# A minibinder interface on cleavage and polyadenylation specificity factor subunit 5

A helical phenylalanine, its ring enclosed by side chains from a strand, a loop and a helix of the binder, was the landmark of this site. It belonged to cleavage and polyadenylation specificity factor subunit 5 from Onchocercidae, the target of a 64-residue minibinder. Every structure and every verdict on binding here came from computation, not from experiment.

Target sequence: MTTVTGSKFSTVSSEKNERRCMSSVIRLYPLTNYSVQNNDYEDPPQIFDYKQSLKLRQQYENNGMIRTVQGVLLGHQNSIIHVLLLKNGVGQIQSSKLPEVTLYNSEDEIDGMKRLMAEVMGFKDTAEAVCQIQHVAAKWWRPNFEESIYPYIPSHITKPKEMIKVFVVELPKQTTFTIAKNNALIAAPVFEIYNNISNYGHIIASLPHVLGRFNYLYYP

Starting binder sequence: MSDPPSKKITIKLSSFSPERKRRALDYLRFLRRRARSGDGRYRVAYFKAKMDDDDDDVLEAELR

Modelled complex:
Amino acid sequence: MTTVTGSKFSTVSSEKNERRCMSSVIRLYPLTNYSVQNNDYEDPPQIFDYKQSLKLRQQYENNGMIRTVQGVLLGHQNSIIHVLLLKNGVGQIQSSKLPEVTLYNSEDEIDGMKRLMAEVMGFKDTAEAVCQIQHVAAKWWRPNFEESIYPYIPSHITKPKEMIKVFVVELPKQTTFTIAKNNALIAAPVFEIYNNISNYGHIIASLPHVLGRFNYLYYP
Amino acid sequence: MSDPPSKKITIKLSSFSPERKRRALDYLRFLRRRARSGDGRYRVAYFKAKMDDDDDDVLEAELR
């Protein structure tokens, strides 16, 4: 039995369905179309220690399950998909991460992604000029006030502490990103991050598995 | 501008460390396995290694 969701079969039969099918296609532009500059903001190190665990507990007690959104920004070089990552701490061994924000208590996910693009990536134009951010790539859960995260809610967990939702963001044909002064923007090819947990962590290392679910148009 | 042609991925290996070469090959093998398993989200993928003693170590795959 290989029948998947009915949407795949029902949406390709009409002109209205053509528009929905095309909206699932992600446009990729060459990496050389993009430039980066730094602002004066210093992005705190993203490490999970006791202090971060305490902060997470306080946030949970105040607002319940923490909701975090992350953006997967894509480009290509010779049809090889690259994921744009923020490399925190210039110079020596650094951690690479996806752009992210924690949602405010009543903020919906799309508004959060727009804020992520504006605040973390420095987009001047609105999210309408930037991308279609309707493509959820992954959901991850933090079941306890601990570093461990899982792409599912573990058995017997009824109150996960954080949910992390990962969106694929379609970039405009070209733009200049503005990022924190202690971050560098790197483009990692999908074959580099594939199952590379030790260097990129679980979420990033799993991206090649989920990105293969989308259709891409590679522009010159 | 509707239908994308099949995509050919070419990865030049000449400057890669042994670890990076292995990871690139593992990634292409992953794509091949998904295509062969009948996953409707992947097309049939093949890869060809041009492994000679020249500078042109190349992995090629054809994707959707």

That phenylalanine, F191, was surrounded by the binder's I11, F16, R23, A24 and Y27. Farther along the binder's first helix, D26, Y27 and F30 lay against target Y194. The binder's first strand reached target I80 and Y218, while the loop after the helix met target G212 and R213. Each round applied one or more swaps to the reference, the best design so far, which was replaced only when a variant improved on it.

## The first helix and the following loop

Round 1 tested R36→A, which left the modelled likelihood of binding about the same. Neither arginine nor alanine kept a contact with the target from this helix position, so the long side chain appeared dispensable. Binder K7 picked up a contact with target S79, but the starting design remained the reference.

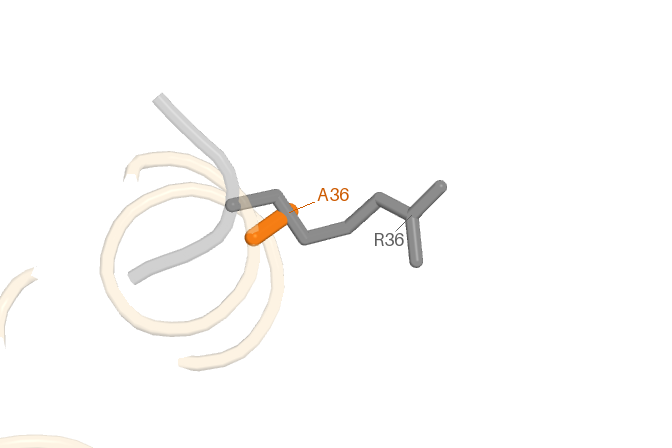
R36→A has no target residue near enough to draw; close-ups show the old side chain in gray, the new one in orange and target residues in blue. Throughout, dashed lines are the polar contacts of just the one model drawn; the text counts only contacts that most of the models share.

In round 2, P4→S/Y27→N/R34→Y/R64→H made binding far less likely, by the model, and the variant could not be placed reliably. Binder Y27 had nestled among target V190, F191, Y194 and P208, a largely nonpolar surface that a small amide would cover poorly. Its loss was the likeliest cause, though not an isolated one: binder R34 had only grazed target H209, and P4 and R64 had no lasting contacts.

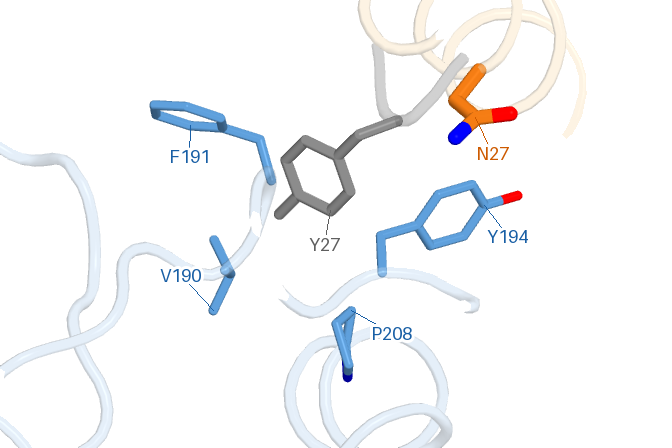
Y27→N, laid onto the earlier pose, with target V190, F191, Y194 and P208.

With R41→P in round 3, the model judged the design more likely to bind, and it became the reference. The loop arginine had rested against target R213, whereas proline brushed G212, F214 and N215. Binder Y42 left target G212, and binder K7 gained hydrogen bonds to target Y218 and the S79 backbone. Since proline touched so little, it may have helped by restricting the shape of the loop.

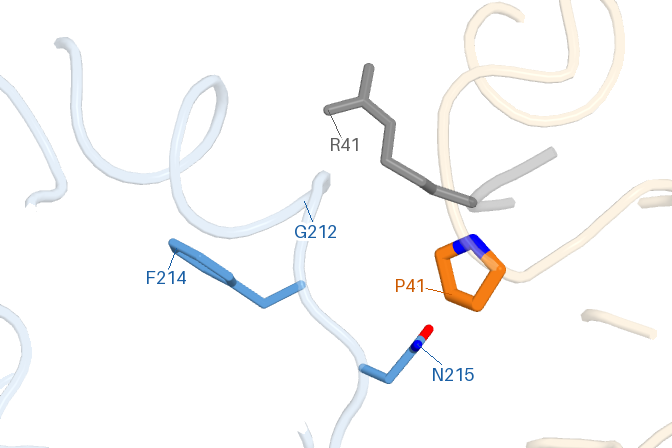
R41→P, with the old binder laid onto the new pose beside target G212, F214 and N215.

The single swap of round 4, D26→N, made predicted binding far less likely and was discarded. The aspartate had lain against target Y194, and the variant had no dependable placement. Asparagine is nearly the same size but uncharged, and the lone tyrosine contact did not explain so large an effect.

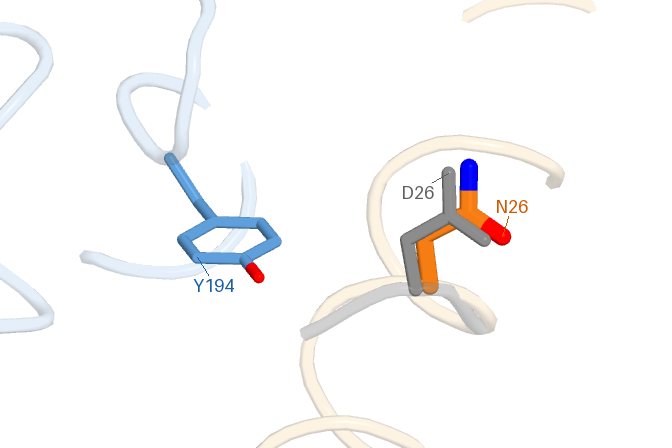
D26→N beside target Y194.

Round 5 introduced R34→Q, with no appreciable change in the computed likelihood of binding. In the reference, this arginine hydrogen-bonded to the backbone of target H209 and G212 but sat near the positive charge of R213. Glutamine only skimmed H209 and G212, and the binder shifted. Relief of repulsion may have offset the lost bonds; the swap was not kept.

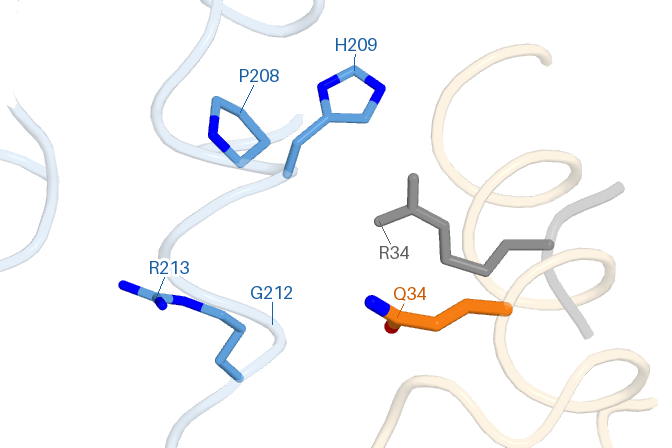
R34→Q with target P208, H209, G212 and R213.

## The first strand and the edges of the site

The K7→L/P18→E variant of round 6 was more likely to bind, by the model, and both swaps were carried forward. On the strand, leucine gave up lysine's hydrogen bonds to target S79 and Y218 but stayed against Y218, whose ring is a natural partner for a nonpolar side chain. Binder position 18 had no regular target contact before or after, although glutamate generally suits the start of a helix. Either swap could have supplied the gain.

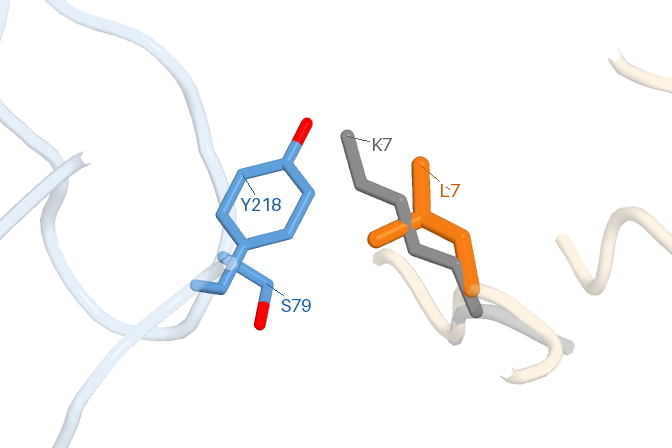
K7→L with target S79 and Y218.

Round 7 paired I9→F/R34→Q, and the model found binding far less likely. Phenylalanine still met target I80, while glutamine lost the bond to the H209 backbone. The binder's loop gained contacts, but its R23 left target F191 and its R33 lost a hydrogen bond to target Y194. Because R34→Q alone had been neutral in the previous reference, the bulkier ring at position 9 was the stronger suspect. Neither swap was retained.

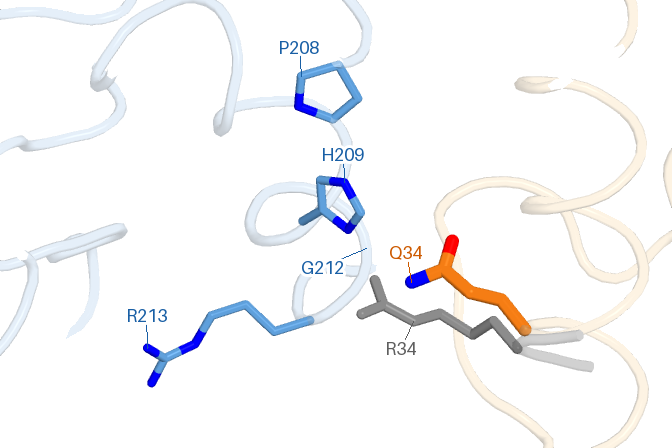
R34→Q near target P208, H209, G212 and R213.

In round 8, L13→A/E18→P/R34→Q/P41→S lowered the predicted likelihood of binding, so the reference stood. Serine added hydrogen bonds to target N215 and the backbone of G212 and F214, while bonds from binder positions 33 and 34 to target Y194 and H209 disappeared. Binder positions 13 and 18 stayed off the interface. No single swap could be blamed, but the extra hydrogen bonds in the loop were not enough to improve the design.

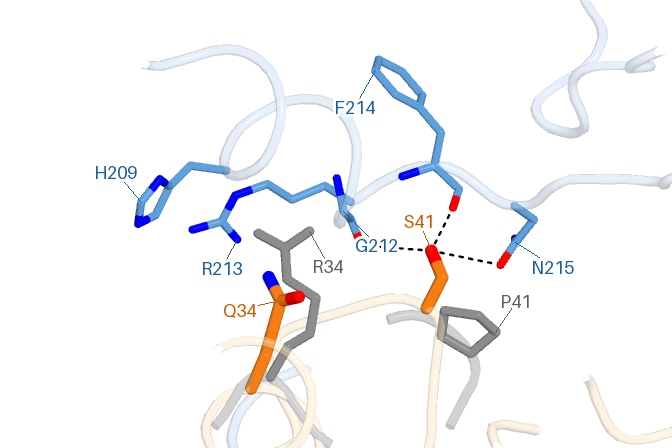
P41→S/R34→Q, with the old binder laid onto the new pose near target H209, G212, R213, F214 and N215.

After D39→E in round 9, the design was about as likely to bind as before, by the model, and was not adopted. The loop aspartate had formed a salt bridge with target R213, whereas the longer glutamate found no consistent partner. That bridge therefore seemed to contribute little in this setting.

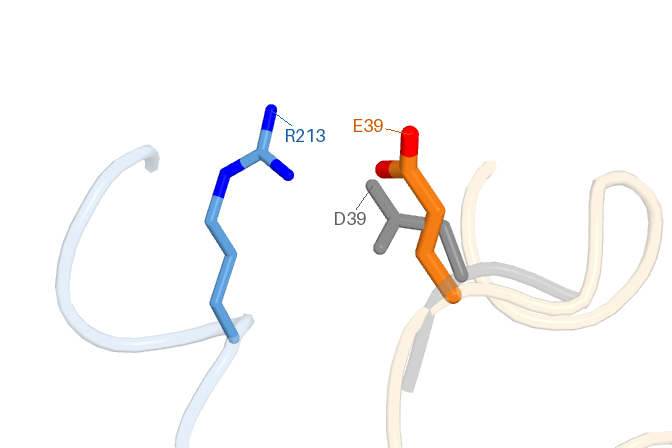
D39→E, with the old binder laid onto the new pose beside target R213.

## The aromatic patch and the neighbouring loop

Round 10 combined A24→L/Y27→R/F30→W/R33→K, giving a design far less likely to bind in the model, with no trustworthy pose. The swaps altered the helix face that had covered target V190, F191, Y194, P208 and H209. Arginine would bring charge onto a mostly nonpolar patch, leucine and tryptophan might crowd it, and lysine might miss the hydrogen bond to Y194. These possibilities were not separated, and the set was dropped.

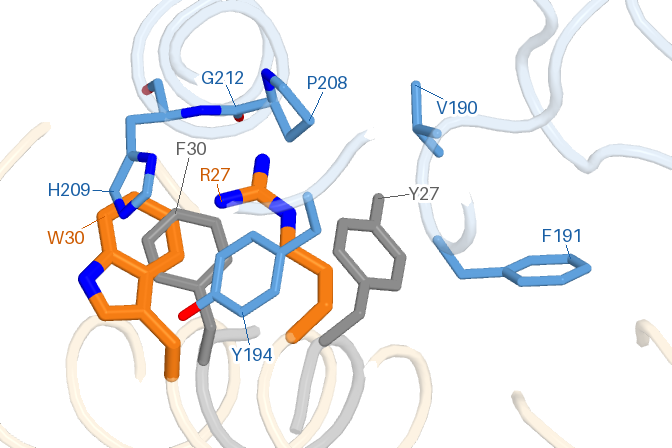
Y27→R/F30→W, laid onto the earlier pose, with target V190, F191, Y194, P208 and H209.

With I11→R/A24→L/D26→Y/D39→N in round 11, modelled binding was again far less likely, and the reference was unchanged. No convincing complex emerged. Binder I11 and A24 had both touched target F191, so added charge or bulk there plausibly spoiled the fit around its ring. The other swaps put a large side chain beside target Y194 and removed the charge paired with R213.

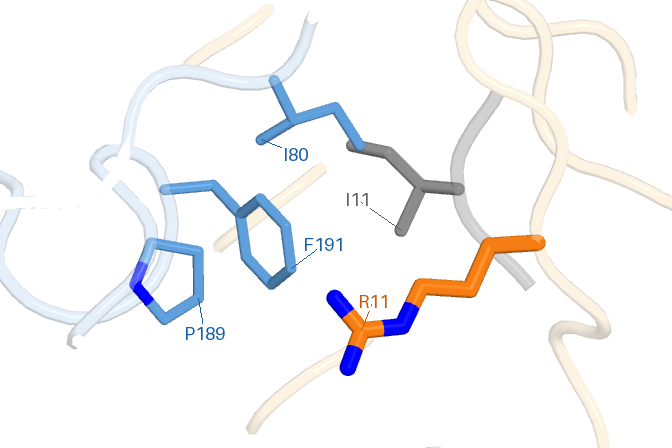
I11→R, laid onto the earlier pose, with target I80, P189 and F191.

Round 12 applied P41→R, restoring the starting residue, and the model rated the design less likely to bind. Proline had rested on target N215; arginine lay against F214 and N215 and hydrogen-bonded to the latter. The richer contacts did not account for the decline. Together with round 3, this suggested that loop rigidity, or avoiding positive charge near target R213, mattered more. Proline stayed.

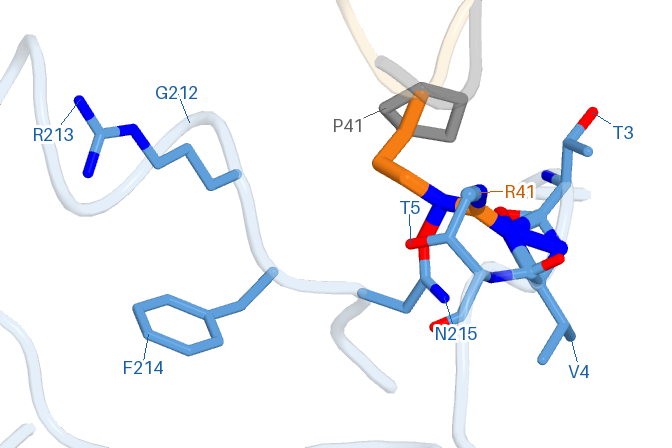
P41→R, with the old binder laid onto the new pose near target G212, R213, F214 and N215.

The swaps R23→Y/D26→Q of round 13 left the design far less likely to bind, by the model, and were rejected. Binder R23 had stretched across target F191, E192 and N196 while hydrogen-bonding to the backbone of Y194 and N195. The stiffer tyrosine engaged only N196. Glutamine preserved the contact with target Y194, which pointed toward position 23, although round 4 had shown that position 26 could also be sensitive.

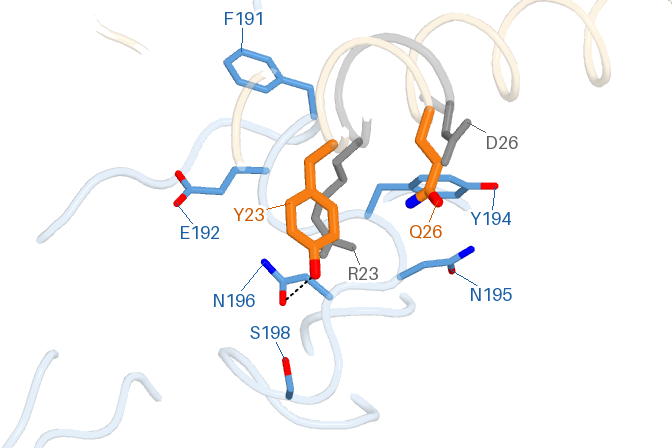
R23→Y/D26→Q with target F191, E192, Y194, N195 and N196.

In round 14, R23→T/A24→E/R33→E/R34→Q sharply reduced the computed likelihood of binding and was set aside. The binder found no reliable position. The replaced arginines had supplied hydrogen bonds to target Y194, N195 and H209, and glutamate at binder position 24 would put a negative charge against target F191, near the acidic E192. Both effects could have contributed.

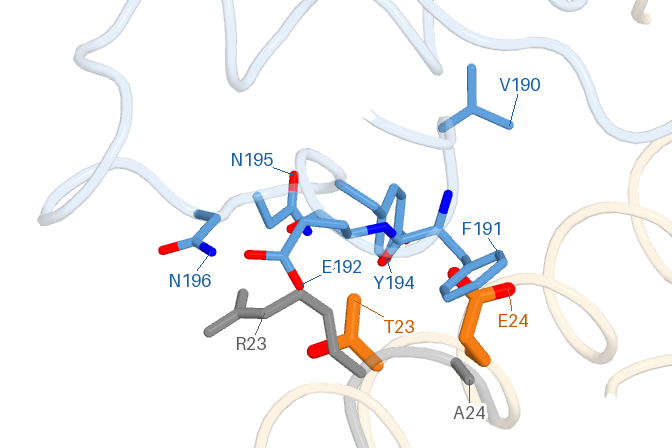
R23→T/A24→E, laid onto the earlier pose, with target F191, E192, Y194, N195 and N196.

## The amino terminus and the helix face

Round 15 tested M1→G/D39→E, and predicted binding was about equally likely. The binder's first residue lost its contact with target L217, and the salt bridge to target R213 disappeared as in round 9. Both contacts appeared peripheral, and the reference was retained.

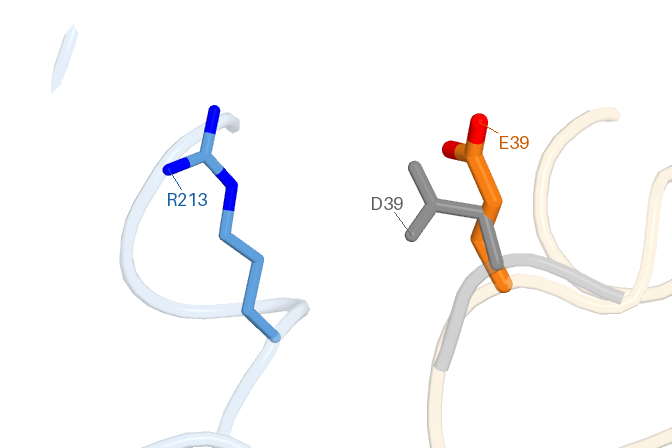
D39→E beside target R213.

For F16→V/A24→N in round 16, the model considered binding far less likely and produced no credible placement. Both original residues had bordered target F191. Valine would cover less of that ring than phenylalanine, and asparagine would push a polar group into space previously filled by a methyl. Every variant that enlarged A24 had fared badly, though always alongside other swaps. This pair went no further.

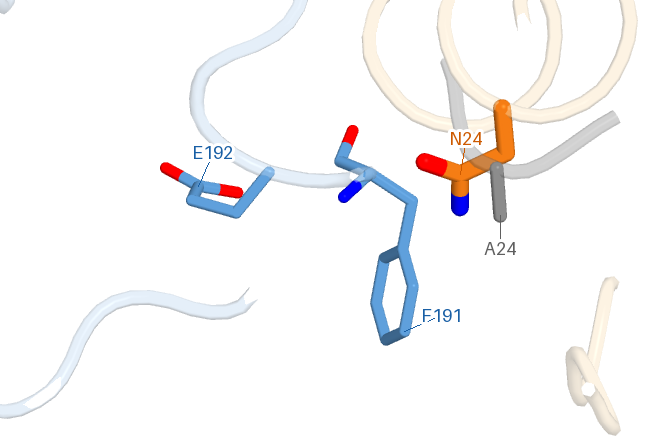
A24→N with target F191 and E192.

Round 17 brought together D26→N/F30→L/R34→Q/D39→E; the result was more likely to bind, by the model, and became the reference. Leucine covered target Y194, P208 and H209 as phenylalanine had, and asparagine remained on Y194. Glutamine now held the H209 backbone bond and the G212 contact without placing a like charge near R213, while glutamate maintained the salt bridge. Binder R23 gained a hydrogen bond to target N196 but left F191, and binder Y27 left target Y194.

Tested singly, D26→N had been very damaging, and R34→Q and D39→E neutral. The smaller leucine may have let the helix settle in a way that accommodated them, but F30→L was never tested alone, so the gain belonged to the combination.

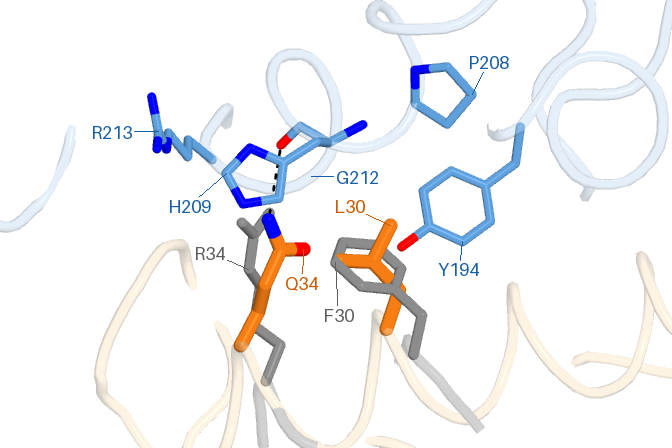
F30→L/R34→Q with target Y194, P208, H209, G212 and R213.

In round 18, P4→A made little difference to the modelled likelihood of binding and was not carried forward. Proline had made only glancing contact with target N215 and alanine had no stable contact, consistent with a minor role for the binder's amino terminus.

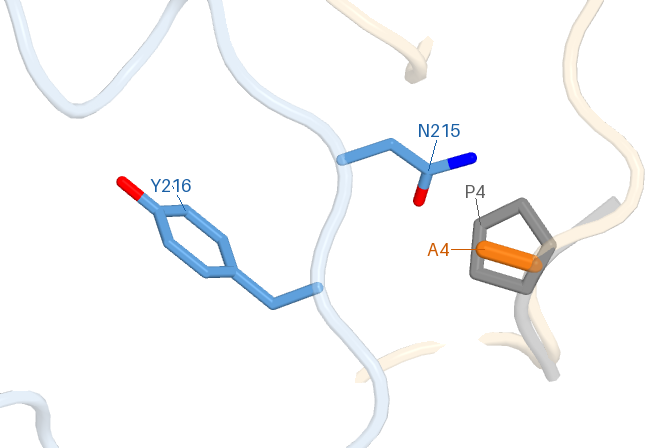
P4→A with target N215 and Y216.

## The interface as a whole

The best design was that of round 17, which carried K7→L/P18→E/D26→N/F30→L/R34→Q/D39→E/R41→P. By the model, it was far more likely to bind than the starting design, and its interface was predicted with confidence.

Final binder sequence: MSDPPSLKITIKLSSFSEERKRRALNYLRLLRRQARSGEGPYRVAYFKAKMDDDDDDVLEAELR

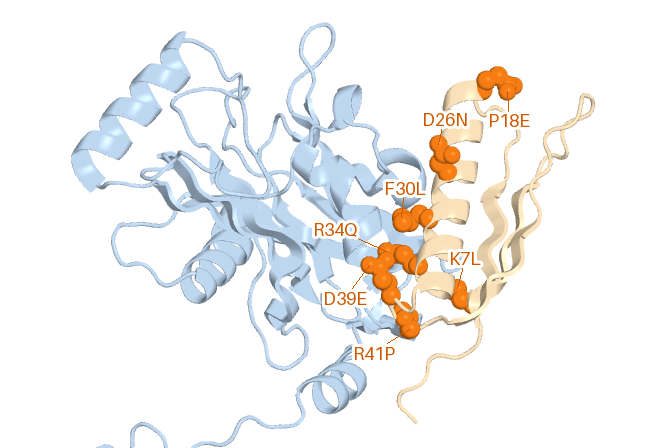
The final complex, with the target in pale blue, the binder in pale orange and side chains that differ from the start as orange spheres.

The predictions favored a close, nonpolar enclosure of target F191, built from binder I11, F16, a small A24 and an aromatic Y27 that also reached target V190 and P208. Binder L30 extended this surface over target Y194, P208 and H209, while the aliphatic L7 and I9 met target Y218 and I80. Most evidence for these positions came from grouped swaps, so it supported the pattern more firmly than any individual residue.

Around that core, the favored design used long polar side chains: binder R20, R23 and R33 engaged target E192, N196 and Y194, respectively. Near target R213 it carried a neutral Q34, an acidic E39 and P41, the proline being the only gain established by single swaps. Binder N26 lay on target Y194 but was favored only with its accompanying swaps.

The predictions disfavored variants that put charge or bulk at binder positions 11 and 24, replaced Y27 or R23, enlarged I9, or returned arginine to position 41. Extra hydrogen bonds in the loop brought no evident advantage, and preserving the fit around target F191 and Y194 was the better guide.